Q: The target is a TetR family transcriptional regulator from Actinomycetes: MSSSPPPPPATSRPHTGRRRNPAVRDAVLRSAAELLAGPDGMAVSIDAIARMAGVSKHTIYRWWPSKGAVLLEAVVEHAQQEVAIPDTGALVTDLATFLADTFRAVERAGALLRRLIAEALRDTASAQEMREFIVARRGGLRSLLVRGQERGELPAEQELELTMDQIYGLMWYRLLIADSPLTADDAARLARSVAGRPHS
The starting binder is a nanobody, numbered sequentially along its chain: QVQLQESGGGLVQAGGSLRLSCAASGSDISNDLVGWYRQAPGKQRELVAVIFGSYTIYADSVKGRFTISRDNAKNTVYLQMDSLRPEDTAVYYCNAVELYSGGKQYWGQGTQVTVSS

Predicted structure:
Amino acid sequence: MSSSPPPPPATSRPHTGRRRNPAVRDAVLRSAAELLAGPDGMAVSIDAIARMAGVSKHTIYRWWPSKGAVLLEAVVEHAQQEVAIPDTGALVTDLATFLADTFRAVERAGALLRRLIAEALRDTASAQEMREFIVARRGGLRSLLVRGQERGELPAEQELELTMDQIYGLMWYRLLIADSPLTADDAARLARSVAGRPHS
Amino acid sequence: QVQLQESGGGLVQAGGSLRLSCAASGSDISNDLVGWYRQAPGKQRELVAVIFGSYTIYADSVKGRFTISRDNAKNTVYLQMDSLRPEDTAVYYCNAVELYSGGKQYWGQGTQVTVSS
Repeated sequence: MSSSPPPPPATSRPHTGRRRNPAVRDAVLRSAAELLAGPDGMAVSIDAIARMAGVSKHTIYRWWPSKGAVLLEAVVEHAQQEVAIPDTGALVTDLATFLADTFRAVERAGALLRRLIAEALRDTASAQEMREFIVARRGGLRSLLVRGQERGELPAEQELELTMDQIYGLMWYRLLIADSPLTADDAARLARSVAGRPHS
Repeated sequence: QVQLQESGGGLVQAGGSLRLSCAASGSDISNDLVGWYRQAPGKQRELVAVIFGSYTIYADSVKGRFTISRDNAKNTVYLQMDSLRPEDTAVYYCNAVELYSGGKQYWGQGTQVTVSS
């Protein structure tokens, strides 16, 4: 799409030219992350975020269905800034590094991330927004796997969406259900399972 | 500021053996992902073997012939190469990837392995 890519996606009503302004989006998420790290934690208000970002509450609610959605995106985006997407020329090494960084970031966000996901799931619109946001943020992992296919380290016909679901499914299961650790050793084992299995 | 130094390369007849060493200085690499890569002329660099903790991974082309190992007391990783073939001819590089560092990695200068028929 659209401008730097082309035609738009749309929903029931407000749609024409409905791309989020990147500068506004970034200001809101940066402000949310800063306030969330402050003394109020999750009690921060949309008013406080709007003031710090220099926008109206109406602007925020135009693009996010709730405060929880804003905070969830801020937490996930901040965590992703700490995650390497290396290019050693070997999928198993790149994947192990990426997963170890991801698991640590998720462990550090831990209880906050669980609460934000639970809040988002209470409401159909918020749950849909969360799913779309999370799925859209798979690009780093997808790029590693695509490079692995191009180098012959994964079958060219392997379905990458299912592979990514298996990888993130283990992560979410442990974070949300099992409450069990996500360690660097787990990351190496998973990378080996996906990319480095011994033959016969 | 880890520095990696490979050694042990050379000329060997097909069917022979070599042992490469990757000695690290500046920091301990015992908890890094450490691997051997090789690059033949006109080809892309490819993975040969990786070691992390108790896990080892080998490229299919070297399985059963090459063994990666390490001596943490010497801060050194080894590649034992047996049953060498002319297609194993390449420059061999050591790589260490530091976890939780934003992808910080270190490369050695390389050591030439030439296998003659």
Where do they meet?

A: On a mostly helical surface spanning target T88 to R104 and A184 to R192. The binder's CDR3 covers the first stretch, its CDR2 mainly the second, and framework Y37, L47 and W107 meet the target loop at T88 and A90. All structures and outcomes here are computed, not measured. Each variant is compared with the reference, the best design so far.

Q: L99I in CDR3: keep or toss, binding-wise?

A: Toss; predicted binding worsens. Binder L99 rests against target T97 and A100, while the isoleucine variant has no reliable pose. Branching nearer the backbone may fit this spot poorly.

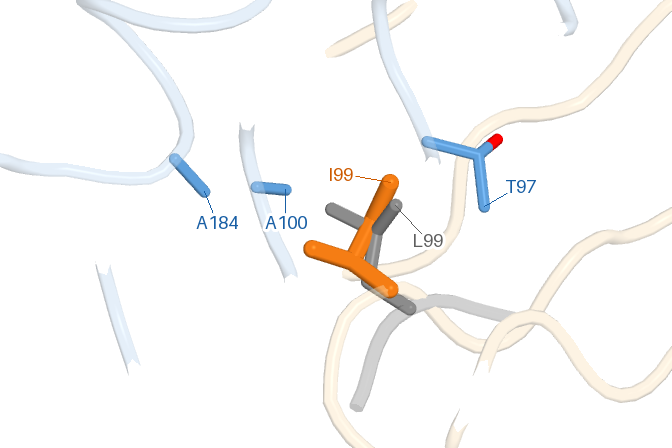
L99I beside target T97, A100 and A184, with the old side chain gray, the new one orange and target residues blue. Throughout, dashed lines are the polar contacts of just the one model drawn; the description keeps to bonds found in a majority of the models.

Q: Is it correct to say that I57S, in CDR2, outperforms the reference?

A: No; it is predicted to underperform. Binder I57 lies against target V92 and R192. Small, polar serine probably gives up that nonpolar cover, and no convincing complex emerges.

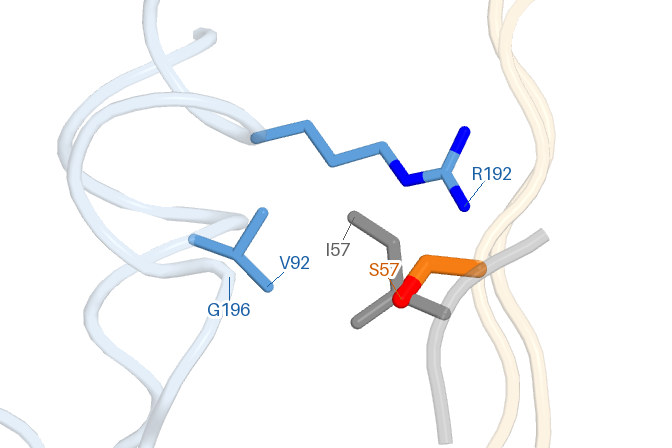
I57S with target V92, R192 and G196.

Q: Is Y100D, in CDR3, likely to strengthen binding?

A: No, it is expected to weaken it. Binder Y100 packs against target A100 and R104, and its backbone hydrogen-bonds to target D101. Aspartate leaves the pose uncertain, perhaps because it removes the ring and brings negative charge near that D101.

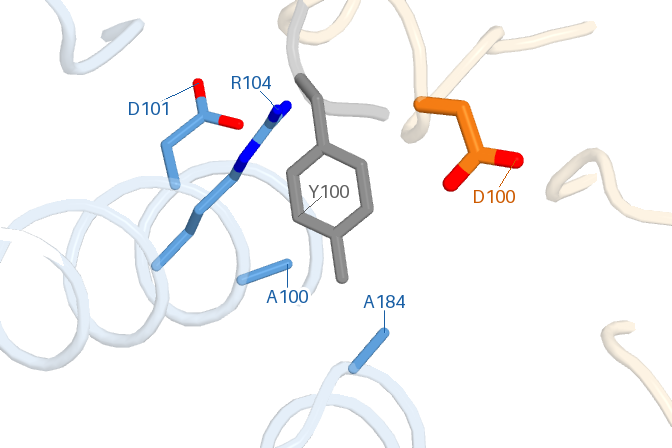
Y100D laid onto the earlier pose, with target A100, D101 and R104.

Q: What's the likely effect of G102Y in CDR3?

A: A predicted loss in binding. Binder G102 only grazes target A84 and D101, and with tyrosine the binder finds no settled placement. The loop may need glycine's flexibility or small size.

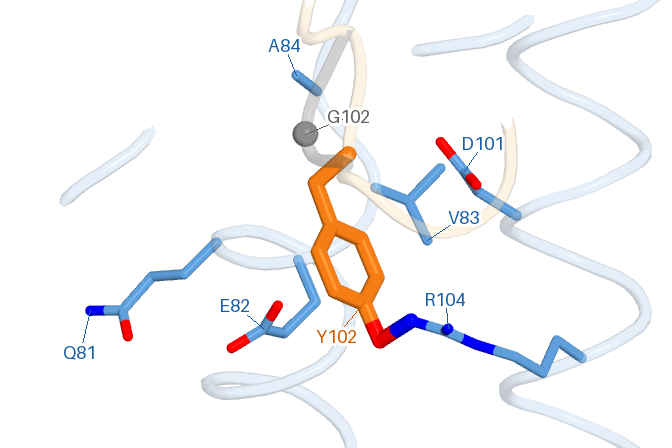
G102Y near target A84, D101 and R104.

Q: F52Y in CDR2: keep or toss?

A: Toss; modelled binding worsens. Binder F52 sits on target A184 and A188, and the variant lacks a dependable pose. An added hydroxyl may be unwelcome beside those methyl groups.

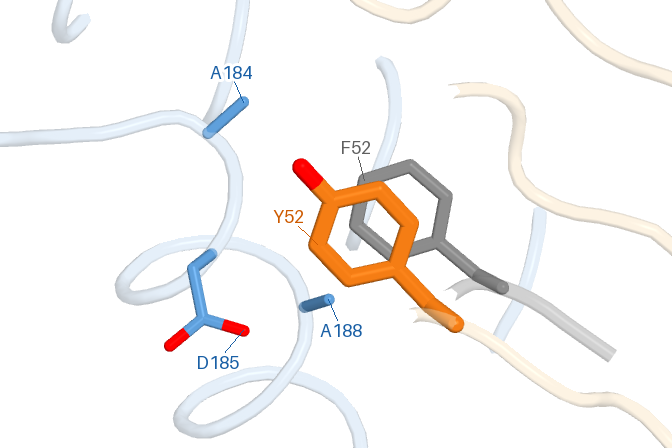
F52Y with target A184, D185 and A188.

Q: Does Y100H outperform the reference?

A: No; it underperforms in the prediction. Histidine keeps a ring but yields no credible pose. Being smaller and more polar, it may cover target A100 and R104 less well.

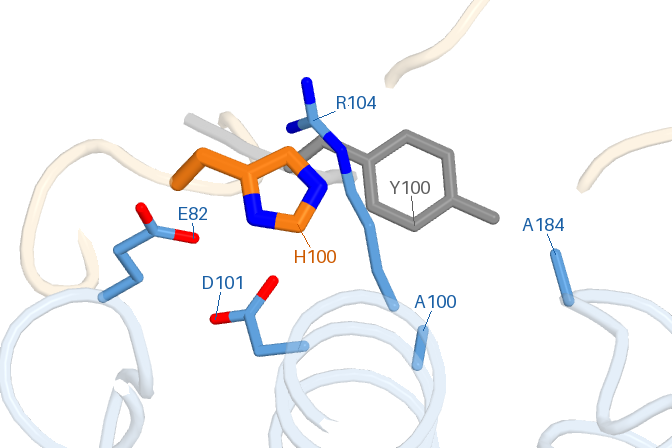
Y100H with target A100, D101 and R104.

Q: Is Y100W likely to strengthen binding?

A: No, it is predicted to weaken it. Tryptophan offers target A100 and R104 more aromatic surface, yet the pose is again unresolved. Tyrosine's particular shape seems to matter more than bulk.

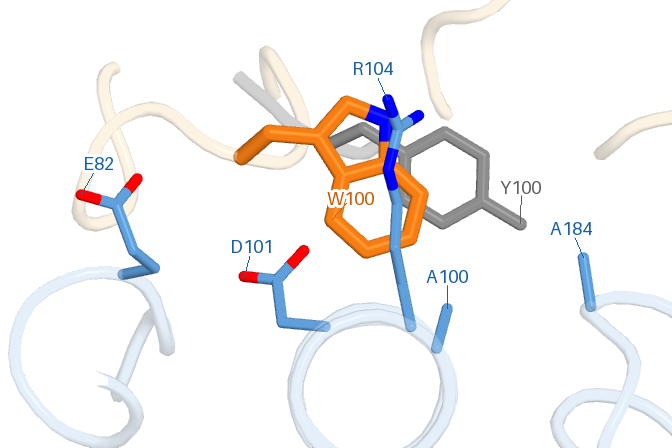
Y100W near target E82, A100 and R104.

Q: What's the likely effect of F52E?

A: A computed loss in binding, with no trustworthy pose. Glutamate replaces the ring on target A184 and A188 with a charge that target D185 could repel.

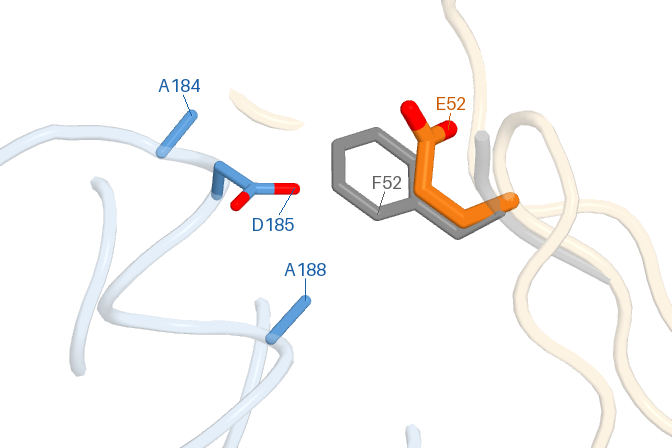
F52E laid onto the earlier pose, with target A184, D185 and A188.

Q: Y100V: keep or toss?

A: Toss; predicted binding worsens, and the placement is unclear. Valine is nonpolar but probably too short to span target A100 and R104 as tyrosine does.

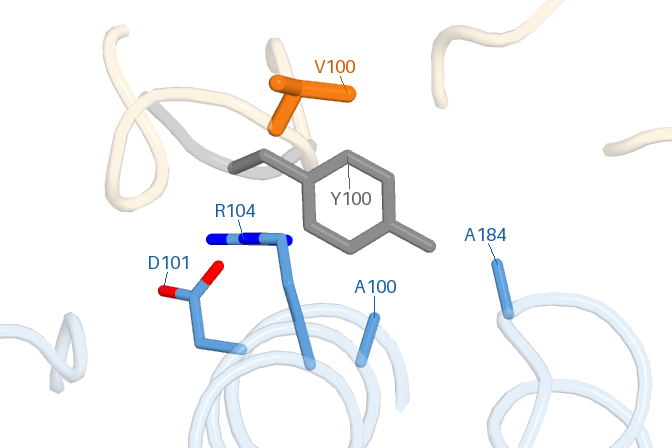
Y100V with target A100, D101 and R104.

Q: Is it correct to say that I57F outperforms the reference?

A: Yes; it is predicted to outperform it by a wide margin, and becomes the reference. Binder F57 keeps isoleucine's contacts with target V92 and R192 and also reaches A195. The backbone of binder T56 gains a hydrogen bond to R192, while binder Y55 loses its bond to target R189. Together with the serine result, this suggests that the patch rewards a large nonpolar side chain.

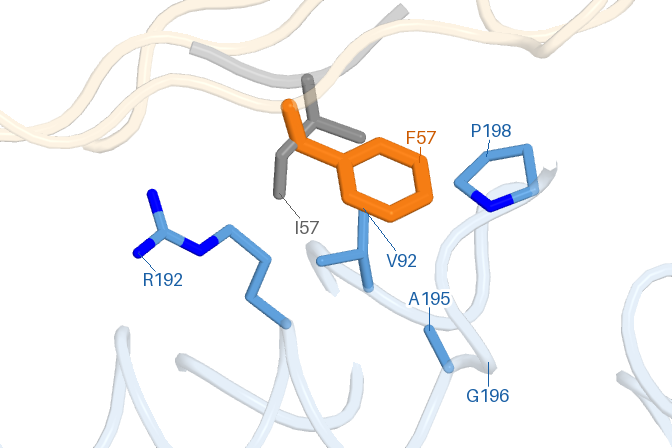
I57F with target V92, R192, A195 and G196.

Q: With F57 in place, is F52Y likely to strengthen binding?

A: No, it is expected to weaken it greatly. Tyrosine retains target A184 and A188 and adds contact with D185, so lost packing is not the explanation. The hydroxyl may be costly to bury here.

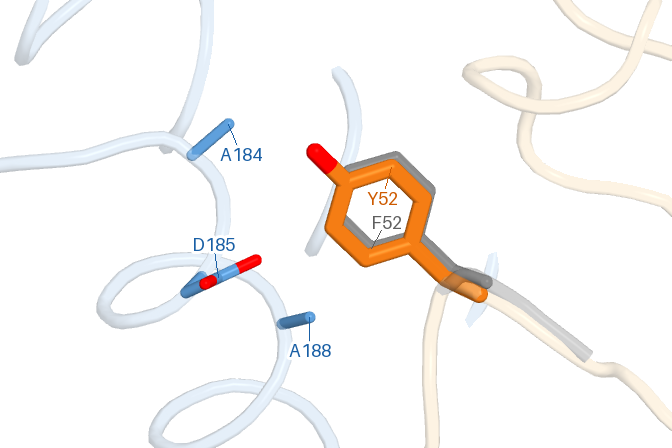
F52Y in the F57 design, with target A184, D185 and A188.

Q: What's the likely effect of S101G in CDR3?

A: A predicted gain in binding, so the reference now carries I57F+S101G. Neither serine nor glycine here touches the target steadily. Elsewhere, binder L33 gains packing with target T93, and binder Y55 with target R192. Binder L99 leaves target T97 and A100, and binder Y100 loses its backbone bond to target D101. Glycine may let the loop resettle, but these mixed changes don't clearly explain the gain.

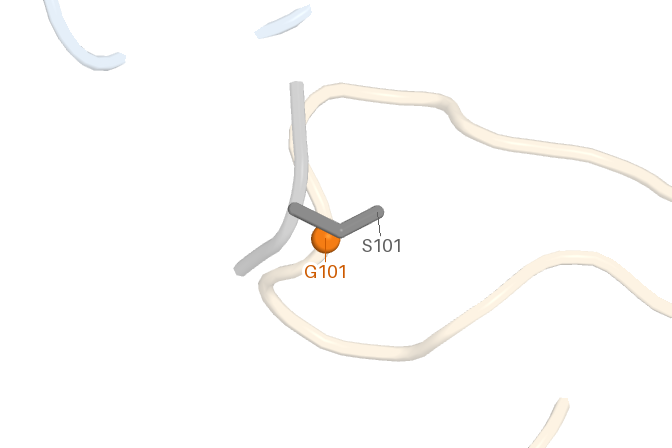
S101G, with no target residue close enough to be drawn.

Q: Y100N: keep or toss?

A: Toss; modelled binding worsens sharply. Asparagine keeps contact with target R104 and restores the backbone bond to target D101, but gives up target A100, which binder L99 picks up. Across the interface, binder Y55 loses both its hydrogen bond and its packing with target D185. The tyrosine at binder position 100 may help hold the whole binder in place.

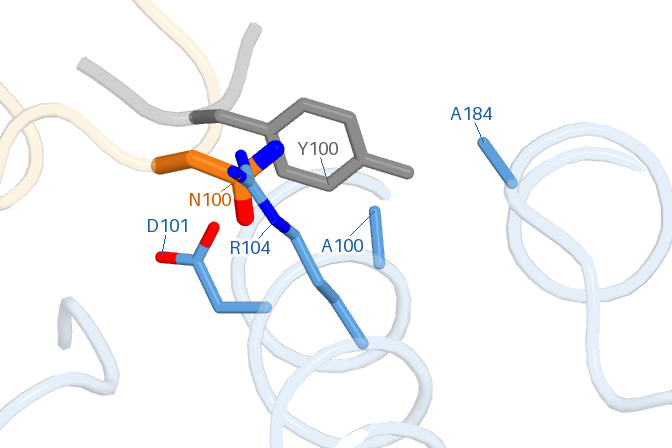
Y100N with target A100, D101 and R104.

Q: Does V50L, in CDR2, outperform the reference?

A: No; it is predicted to underperform. Binder V50 just brushes target V92 and T93, whereas leucine packs against V92. Binder V97 and L99 gain contacts with target T88 and A100 respectively, but binder L33 loses target A96, and binder Y37 loses its hydrogen bond to T88. The longer side chain may nudge its neighbours out of position.

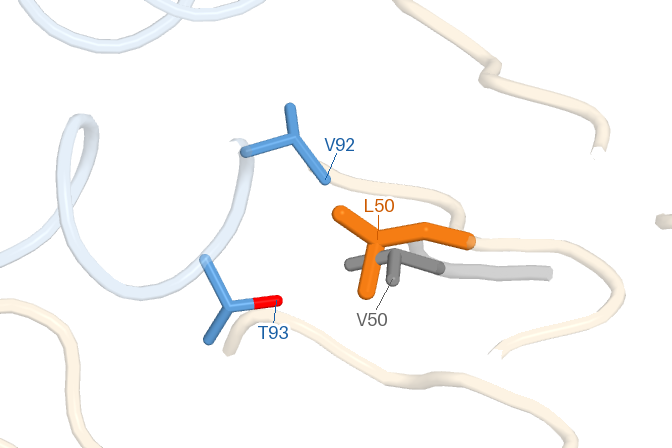
V50L with target V92 and T93.

Q: Is G103D, in CDR3, likely to strengthen binding?

A: No, it is expected to weaken it severely. Binder G103 skims target A84 and P86, and aspartate leaves no reliable pose. A charged side chain may crowd that nonpolar loop or restrict the binder's backbone.

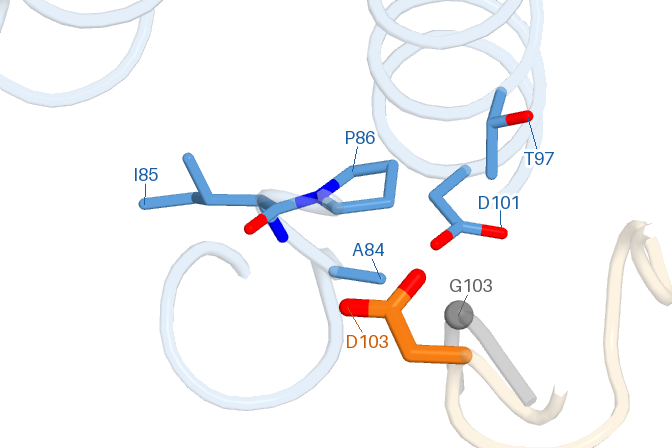
G103D laid onto the earlier pose, with target A84, P86 and D101.

Q: Which design comes out best?

A: I57F+S101G, predicted to bind far better than the start, with moderate confidence in its interface: QVQLQESGGGLVQAGGSLRLSCAASGSDISNDLVGWYRQAPGKQRELVAVIFGSYTFYADSVKGRFTISRDNAKNTVYLQMDSLRPEDTAVYYCNAVELYGGGKQYWGQGTQVTVSS

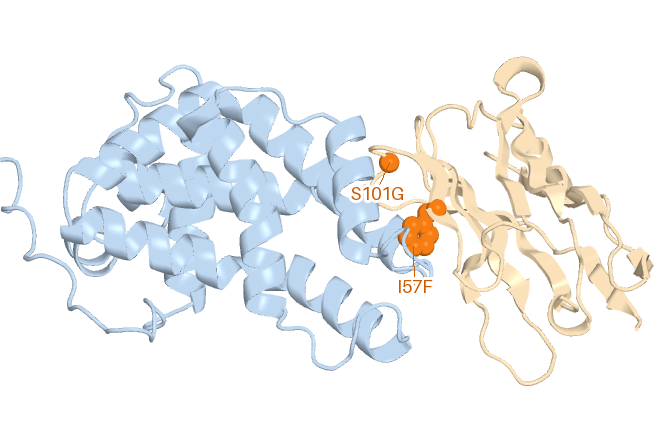
The whole final complex, with the target pale blue, the binder pale orange and the changed side chains as orange spheres.

Q: What does this target want from a binder?

A: The predictions favor aromatic side chains on its small nonpolar residues and arginines: binder F57 on target V92, A195 and G196, binder F52 on target A96 and A188, and binder Y100 on target A100 and R104. In CDR3 they favor leucine over isoleucine at binder 99, and glycine at 101, 102 and 103.

Hydrogen bonds join binder Y37, Y55 and the T56 backbone to target T88, D185 and R192 respectively, and binder L33, L47 and V97 add packing, though no swap tests these positions directly.

On the binder, the predictions argue against a small polar residue at 57, a hydroxyl or negative charge at 52, extra bulk at 50, and every replacement tried for Y100, even the aromatic ones.